# Nanobody substitutions at the surface of a DUF4177 protein

A lone tryptophan, accompanied by phenylalanines, an isoleucine and a proline, marks the site considered here on a DUF4177 domain-containing protein from Cystobacterineae. The site also includes glutamine-bearing strands and a glycine turn. All structures and effects on binding described below are computed, and none has been measured.

Target sequence: MAPRRFEYRLVQSQEGRVTFVNGHWAGRVPIEEASRSTKPFESCLSVVDWLQTEGQQGWELVSATVEAAGGQNLTRLYLKRELG

Starting nanobody (VHH): EVQLLESGGGLVQPGGSLRLSCAASGFTFSSSVMSWVRQAPGKGPEWVSGINSDGSETYYADSVQGRFTISRDNSKNTLYLQMNSLRAEDTAVYYCARVKYIILPSGGLLEIEDSRGQGTLVTVSS

Backbone model:
Amino acid sequence: MAPRRFEYRLVQSQEGRVTFVNGHWAGRVPIEEASRSTKPFESCLSVVDWLQTEGQQGWELVSATVEAAGGQNLTRLYLKRELG
Amino acid sequence: EVQLLESGGGLVQPGGSLRLSCAASGFTFSSSVMSWVRQAPGKGPEWVSGINSDGSETYYADSVQGRFTISRDNSKNTLYLQMNSLRAEDTAVYYCARVKYIILPSGGLLEIEDSRGQGTLVTVSS
């Protein structure tokens, strides 16, 4: 039996909102516009909504980590999807 | 309502010192990242210094490193800037600001101006 194979995706979030997927800004408005706003993450999906959407495409959350940067929390999400 | 009120500005000779204060209200000060921004006459705003919510990490622009010290007293909802060895080029209106960052994948920080006060004028002249 051939081994199961997976692809992986790295995602980060701030304030419960998905900000970058594989290093690319995930907000619905350009990052330049978001950076001029007092609500920079408003155009980003919530982590729960994002996971529901990606789960329909076969993505599974494997792990999440929290770290601090600039006095704010950053969450990294590690997802996998089976190939095949 | 967010309120930030700067004080402590004035006229000082080169080499002198000043201590700026910023009284904060209308938000949870102890959970906020804070900064000082200055604007010299005829120039755009310049970030000066920043401090995380509990005061354990501080950051400085190269132009003020070693001369300025940012601090906070969360029990008094007050932000401070100790300015030593003042130079003519430090002449500016100094603003206290509540700050937020977008954390980039590289680990870099994209600063977002959230709120600022009215400012306090510092004039350094010989």
């Amino acid at each position: 039996m051939a081994p199961r194979r997976f692809e992986y995706r790295l995602v980060q979030s701030q304030e419960g909102r998905v900000t970058f997927v594989n290093g690319h800004w995930a907000g619905r408005v350009p990052i330049e516009e978001a950076s001029r706003s007092t609500k920079p993450f408003e155009s980003c999906l919530s982590v729960v909504d994002w996971l529901q959407t990606e789960g329909q495409q076969g993505w599974e959350l494997v792990s999440a980590t929290v770290e601090a940067a600039g006095g704010q929390n950053l969450t990294r999400l590690y997802l996998k999807r089976e190939l095949g | 309502e967010v309120q930030l009120l700067e004080s402590g500005g004035g006229l000082v000779q080169p080499g002198g010192s000043l201590r700026l204060s910023c009284a904060a209200s209308g938000f949870t000060f102890s959970s906020s990242v804070m900064s000082w921004v200055r604007q010299a006459p005829g120039k755009g705003p310049e970030w000066v210094s920043g401090i995380n919510s509990d005061g354990s990490e501080t950051y400085y622009a190269d132009s003020v490193q070693g001369r300025f010290t940012i601090s906070r007293d969360n029990s008094k909802n007050t932000l401070y800037l100790q300015m030593n060895s003042l130079r003519a080029e430090d002449t500016a209106v100094y603003y206290c600001a509540r700050v937020k960052y977008i954390i980039l994948p590289s680990g870099g920080l994209l600063e977002i101006e959230d709120s600022r006060g009215q400012g306090t004028l510092v004039t350094v002249s010989s």

The nanobody engages the target mainly through CDR3, between K100 and I112, with a further contact from V33 in CDR1. Target residues are always identified as such; all others belong to the nanobody. Each design is built on and compared with the working design, the best so far, which is initially the starting sequence.

## CDR3 along the target's strands and helix

I103→V/P105→D makes the nanobody less likely to bind, by the model. I103 lies against target Q14, A69 and L74, and P105 against target F20 and G23. The variant cannot be placed reliably, but a shorter side chain and a charge beside an aromatic ring could each impair nonpolar contact.

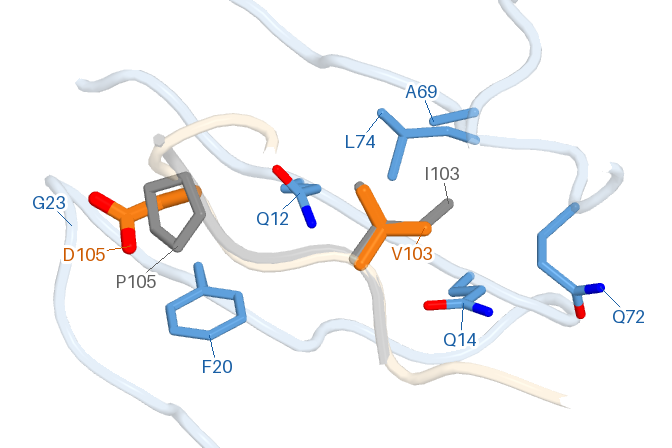
I103→V/P105→D near target Q14, F20, G23, A69 and L74, with old side chains gray, new ones orange and target residues blue. Each close-up shows one of several predicted models, with close polar atoms joined by dashes; the text counts only contacts that most of the models share.

L109→T also lowers the modelled likelihood of binding. Leucine covers target A69 and G70, which the shorter, more polar threonine may fail to do, although its position is uncertain.

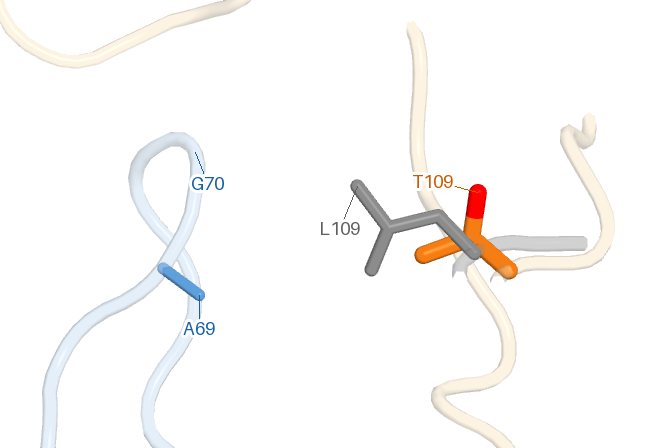
L109→T beside target A69 and G70.

With I102→N/I112→S, predicted binding becomes far less likely. I102 nestles among target F20, W25, I31, S35, P40 and F41, while I112 adjoins target S35 and P40. No dependable pose emerges; polar side chains presumably suit this largely hydrophobic pocket and its rim poorly.

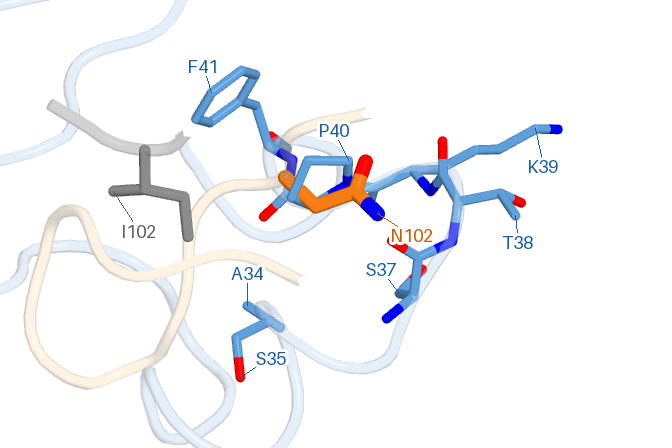
I102→N, with the variant laid onto the earlier pose, near target S35, P40 and F41.

## The glycine turn and the pocket rim

V33→L/I112→V is far more likely to bind, by the model, and becomes the working design. L33 keeps valine's contact with target G71 and extends to target Q72, while V112 preserves the contacts with target S35 and P40. L109 loses target A69. Leucine's longer reach may explain the gain, but the two substitutions are not separated.

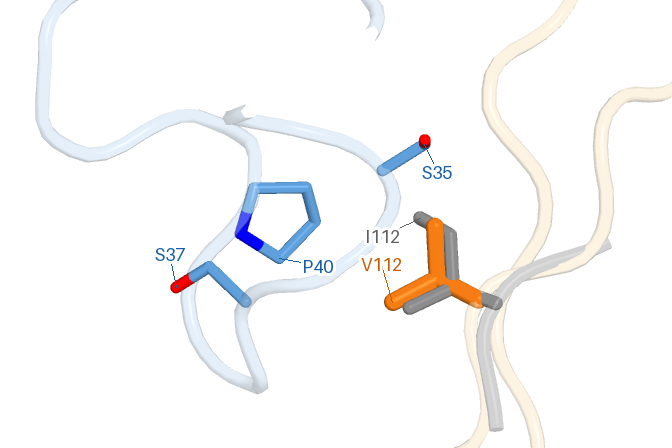
I112→V beside target S35, S37 and P40.

The model rates Y101→W/E111→R far less likely to bind. Y101 makes backbone hydrogen bonds to target Q14 and Q72. In a shifted pose, W101 instead meets target S35, P40 and F41 and bonds to the backbone of target S37. E111 only grazes target S35, whereas R111 bonds through its backbone to target Q72. L33 loses its contacts, suggesting that the loop's new arrangement comes at CDR1's expense.

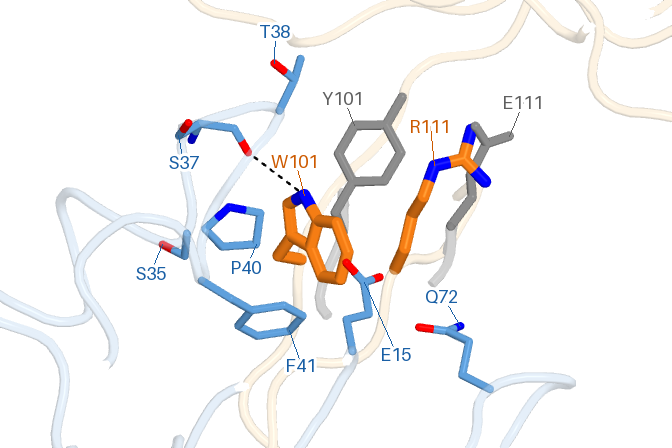
Y101→W/E111→R, with the old binder laid onto the new pose, near target S35, S37, P40, F41 and Q72.

I102→S/P105→W leaves binding far less likely in the prediction. Serine is probably too small and polar to replace isoleucine in the pocket, and tryptophan may crowd proline's place by target F20 and G23. Without a reliable pose, neither explanation can be checked.

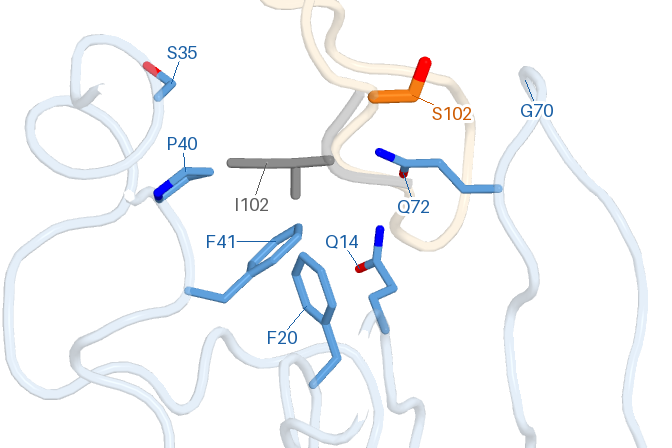
I102→S with target F20, S35, P40 and F41.

For L33→V/Y101→N, the computed chance of binding falls sharply. Valine only skims the turn at target G70 to Q72. N101 keeps the backbone hydrogen bonds but lacks tyrosine's close contact with target Q72. Both substitutions thus uncover the same glutamine, a plausible source of the loss.

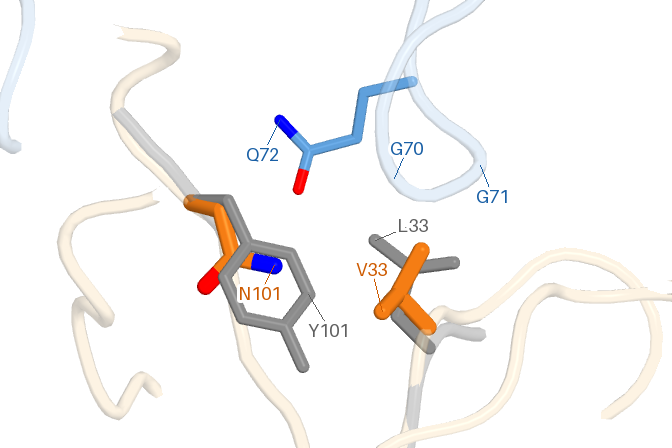
L33→V/Y101→N at target G70, G71 and Q72.

## The central CDR3 segment and its flanks

I103→L/L104→N is far less likely to bind, according to the model. L103 retains isoleucine's partners, including backbone hydrogen bonds to target Q12 and Q14, and position 104 makes only marginal contact before or after. The pose shifts, but the contacts do not explain so large a drop.

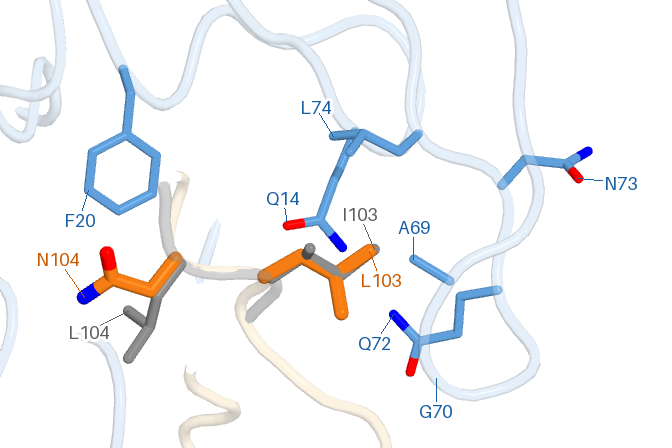
I103→L/L104→N near target Q14, F20, A69 and L74.

Binding is predicted to be much less likely with I102→Y/L109→T. Tyrosine brings a ring and a hydroxyl to the position where isoleucine fills the pocket, and threonine replaces the leucine resting on target G70. The pose is unresolved, and because L109→T is unfavorable alone in the starting sequence, tyrosine cannot take all the blame.

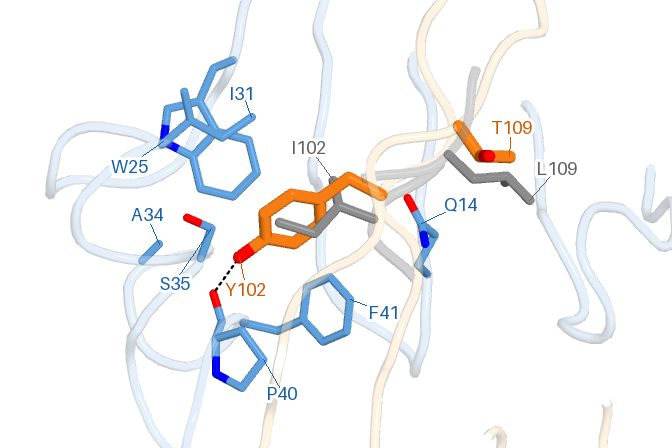
I102→Y/L109→T with target W25, I31, P40 and F41.

Y101→S/L110→Y greatly reduces the modelled likelihood of binding. Y110 meets target I31 and S35 just as leucine does. S101 keeps the backbone hydrogen bonds but no longer lies against target Q72, suggesting, as with asparagine, that those bonds alone may be insufficient.

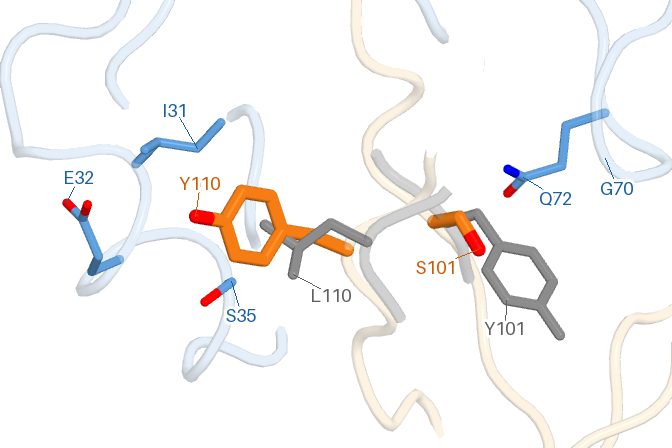
Y101→S/L110→Y near target I31, S35 and Q72.

The model finds I102→W/I103→L far less likely to bind. The original isoleucines occupy the pocket and the neighboring strand surface, and their replacements yield no trustworthy pose. An indole may be too large for the pocket, although L103 could also contribute.

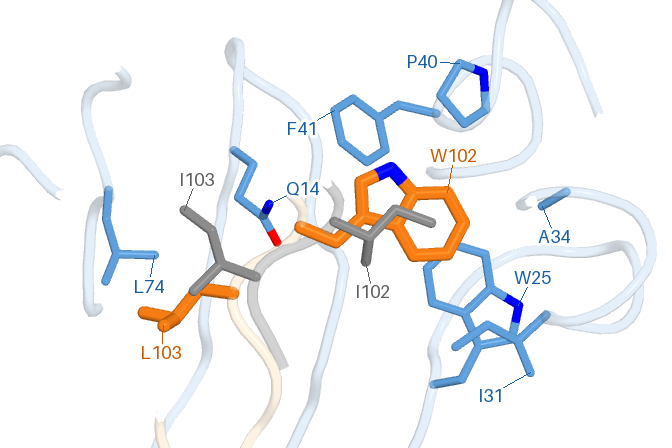
I102→W/I103→L with target Q14, W25, I31, F41 and L74.

Y59→T/V112→N makes predicted binding far less likely. In CDR2, threonine gives up tyrosine's faint contact with target G70 and G71. N112 stays against target S35 and P40 and adds a hydrogen bond to the backbone of target S37, while I102 gains target A34. However, L33 loses target G71 and Y101 no longer rests on target Q72, so losses at the turn may outweigh gains at the rim.

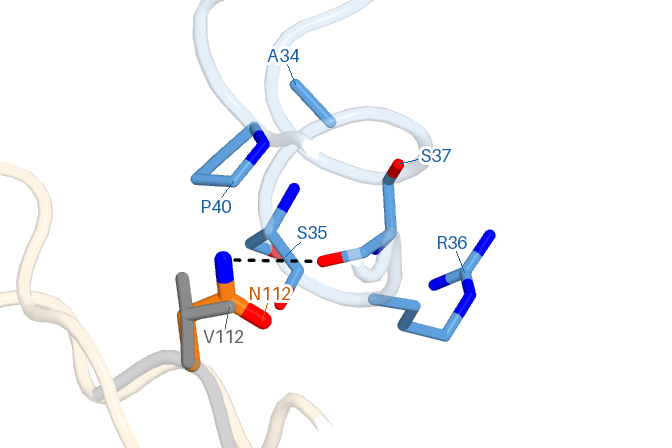
V112→N beside target A34, S35, S37 and P40.

With I103→F/L104→T, the nanobody is much less likely to bind, by the model. It adopts a different pose, in which F103 leaves target A69 and L74, loses the backbone bond to target Q12, and enters the pocket by target W25 and F41. T104 lacks even leucine's light contacts. The aromatic ring may draw the loop out of register.

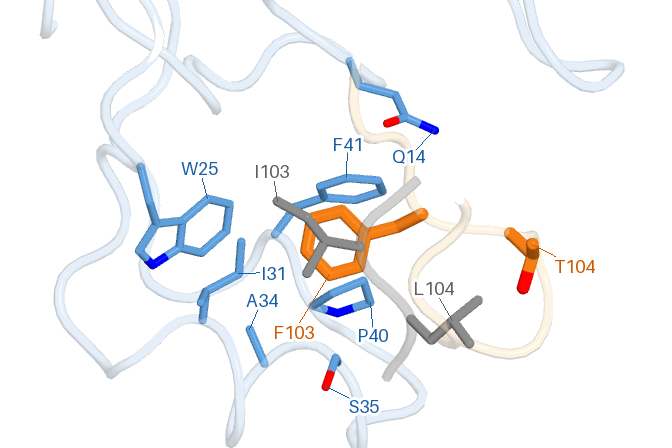
I103→F/L104→T, with the old binder laid onto the new pose, near target Q14, W25, P40 and F41.

I102→F/P105→N also comes out far less likely to bind in the calculation. Of isoleucine's pocket partners, F102 keeps only target F20, and N105 leaves proline's site. In the shifted pose, F102 and L104 supply the backbone bonds to target Q12 and Q14, K100 loses its salt bridge with target E15, and L33 loses target G71. The loop appears to slip along the strand.

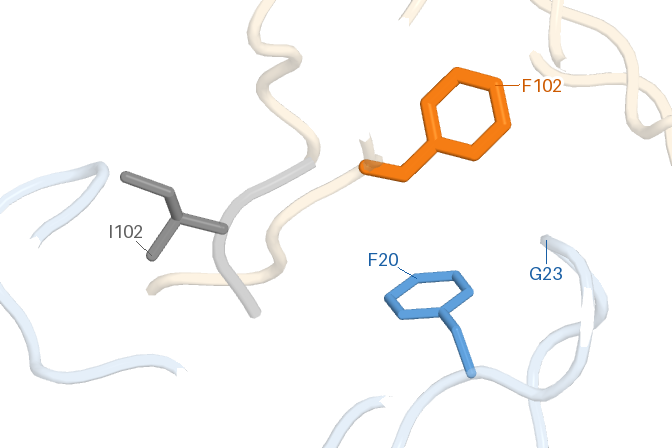
I102→F, with the old binder laid onto the new pose, beside target F20 and G23.

## The periphery of the interface

L33→W alone makes binding far less likely, by the model. Leucine fits against target G71 and Q72, whereas tryptophan merely brushes target G70 and G71, perhaps being too bulky to settle there. New contacts elsewhere, including a backbone bond from V99 to target Q72, do not compensate.

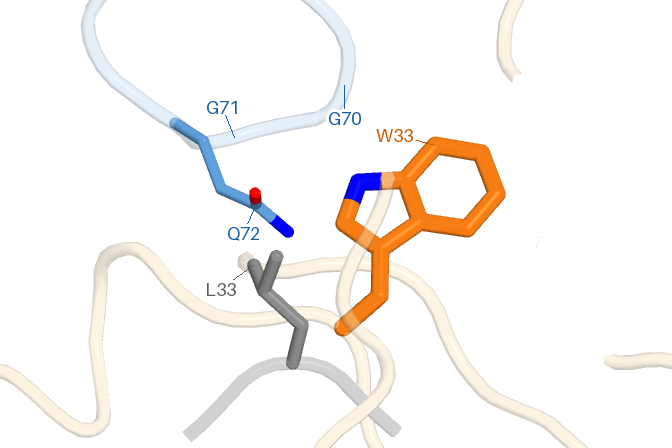
L33→W at target G70, G71 and Q72.

D114→L is more likely to bind, by the model, and joins the working design. Near the end of CDR3, aspartate scarcely reaches target T38, while leucine rests against it. A nonpolar side chain plausibly suits the threonine's methyl group better than a carboxylate does.

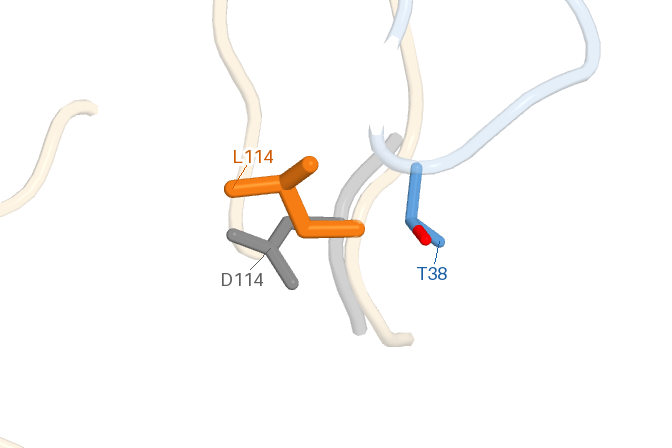
D114→L beside target T38.

The predicted likelihood of binding falls with L33→Y/Y101→Q. Y33 keeps leucine's partners and adds hydrogen bonds to the target backbone from G70 to Q72. Q101 exchanges tyrosine's close fit and backbone bond at target Q72 for a side-chain hydrogen bond. Meanwhile, I102 loses target S35 and L109 loses target G70. The added polar bonds may not repay the lost contacts and the cost of shedding water.

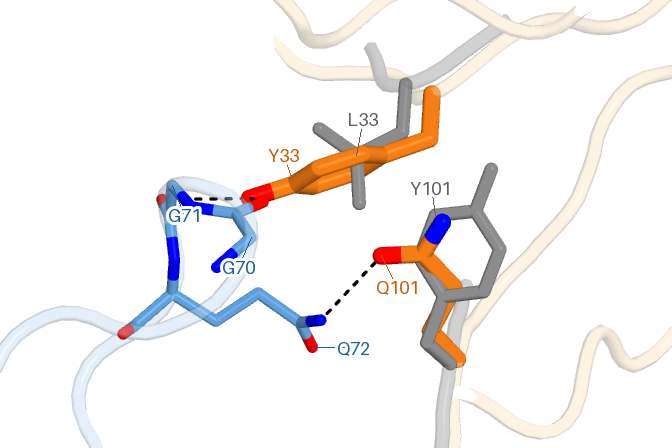
L33→Y/Y101→Q at target G70, G71 and Q72.

P105→S is modelled as far less likely to bind. Proline lies against target F20 and G23, but serine sits elsewhere, hydrogen bonding to target E15 and Q72. This single substitution suggests that proline's nonpolar ring, its constraint on the backbone, or both help position the loop.

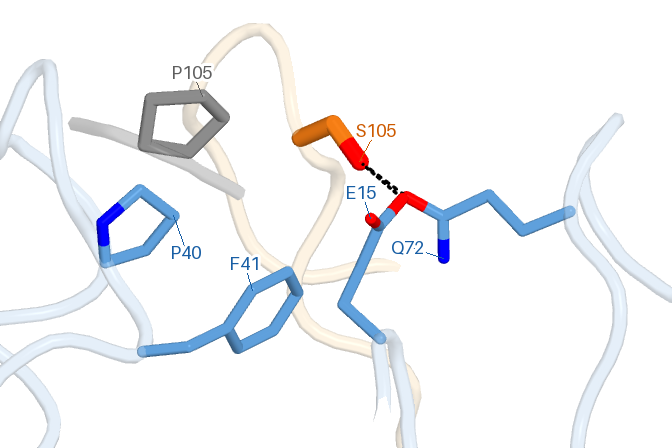
P105→S, with the old binder laid onto the new pose, near target E15, P40, F41 and Q72.

L33→T/L110→H yields a design less likely to bind, by the model. Threonine gives up leucine's contacts and only grazes target G70. H110 trades leucine's fit against target I31 and S35 for a hydrogen bond to that serine, which I102 no longer contacts. Y101 gains target G70 and L109 gains target A69, apparently too little to offset these losses.

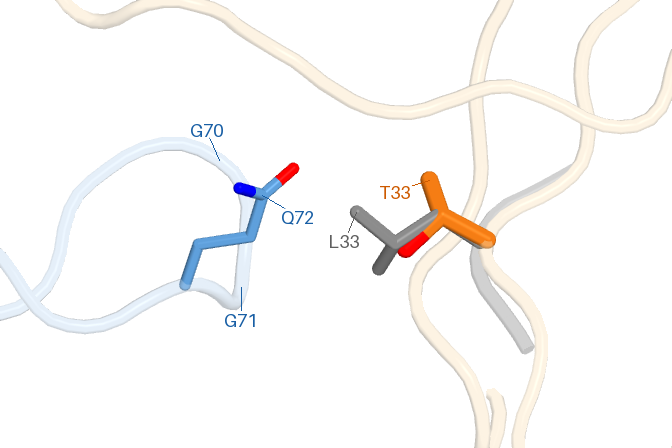
L33→T at target G70, G71 and Q72.

## The interface as a whole

The best design carries V33→L/I112→V/D114→L and is far more likely to bind than the starting nanobody, by the model. Its interface is predicted with confidence.

Final sequence: EVQLLESGGGLVQPGGSLRLSCAASGFTFSSSLMSWVRQAPGKGPEWVSGINSDGSETYYADSVQGRFTISRDNSKNTLYLQMNSLRAEDTAVYYCARVKYIILPSGGLLEVELSRGQGTLVTVSS

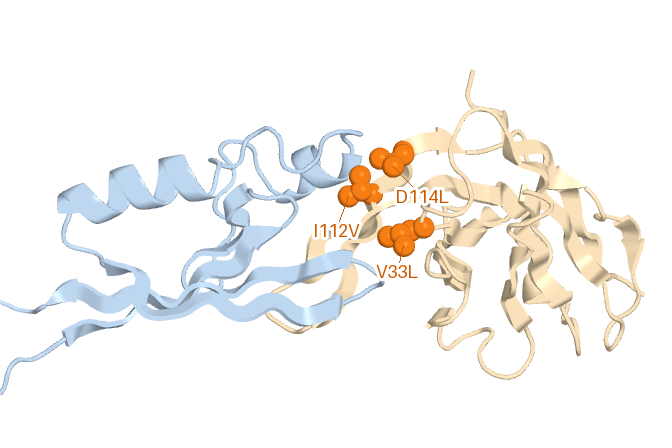
The final complex, with the target pale blue, the nanobody pale orange and the side chains that differ from the start as orange spheres.

The predictions favor a CDR3 that bonds through the backbone of Y101 and I103 to the target's strand glutamines and places I102 in the pocket by target W25. Around this core they favor proline at 105 against target F20, and aliphatic side chains at 109, 110, 112 and 114. K100 pairs with target E15, while a medium-sized leucine at 33 and the ring of Y59 meet the glycine turn.

Single substitutions support the preferences at 33, 105, 109 and 114; those at the other varied positions rest on paired changes. Within that limit, the predictions argue against polar or aromatic residues at 102, replacement of Y101 or I103, tryptophan at 33, and trading a close nonpolar fit for extra side-chain hydrogen bonds.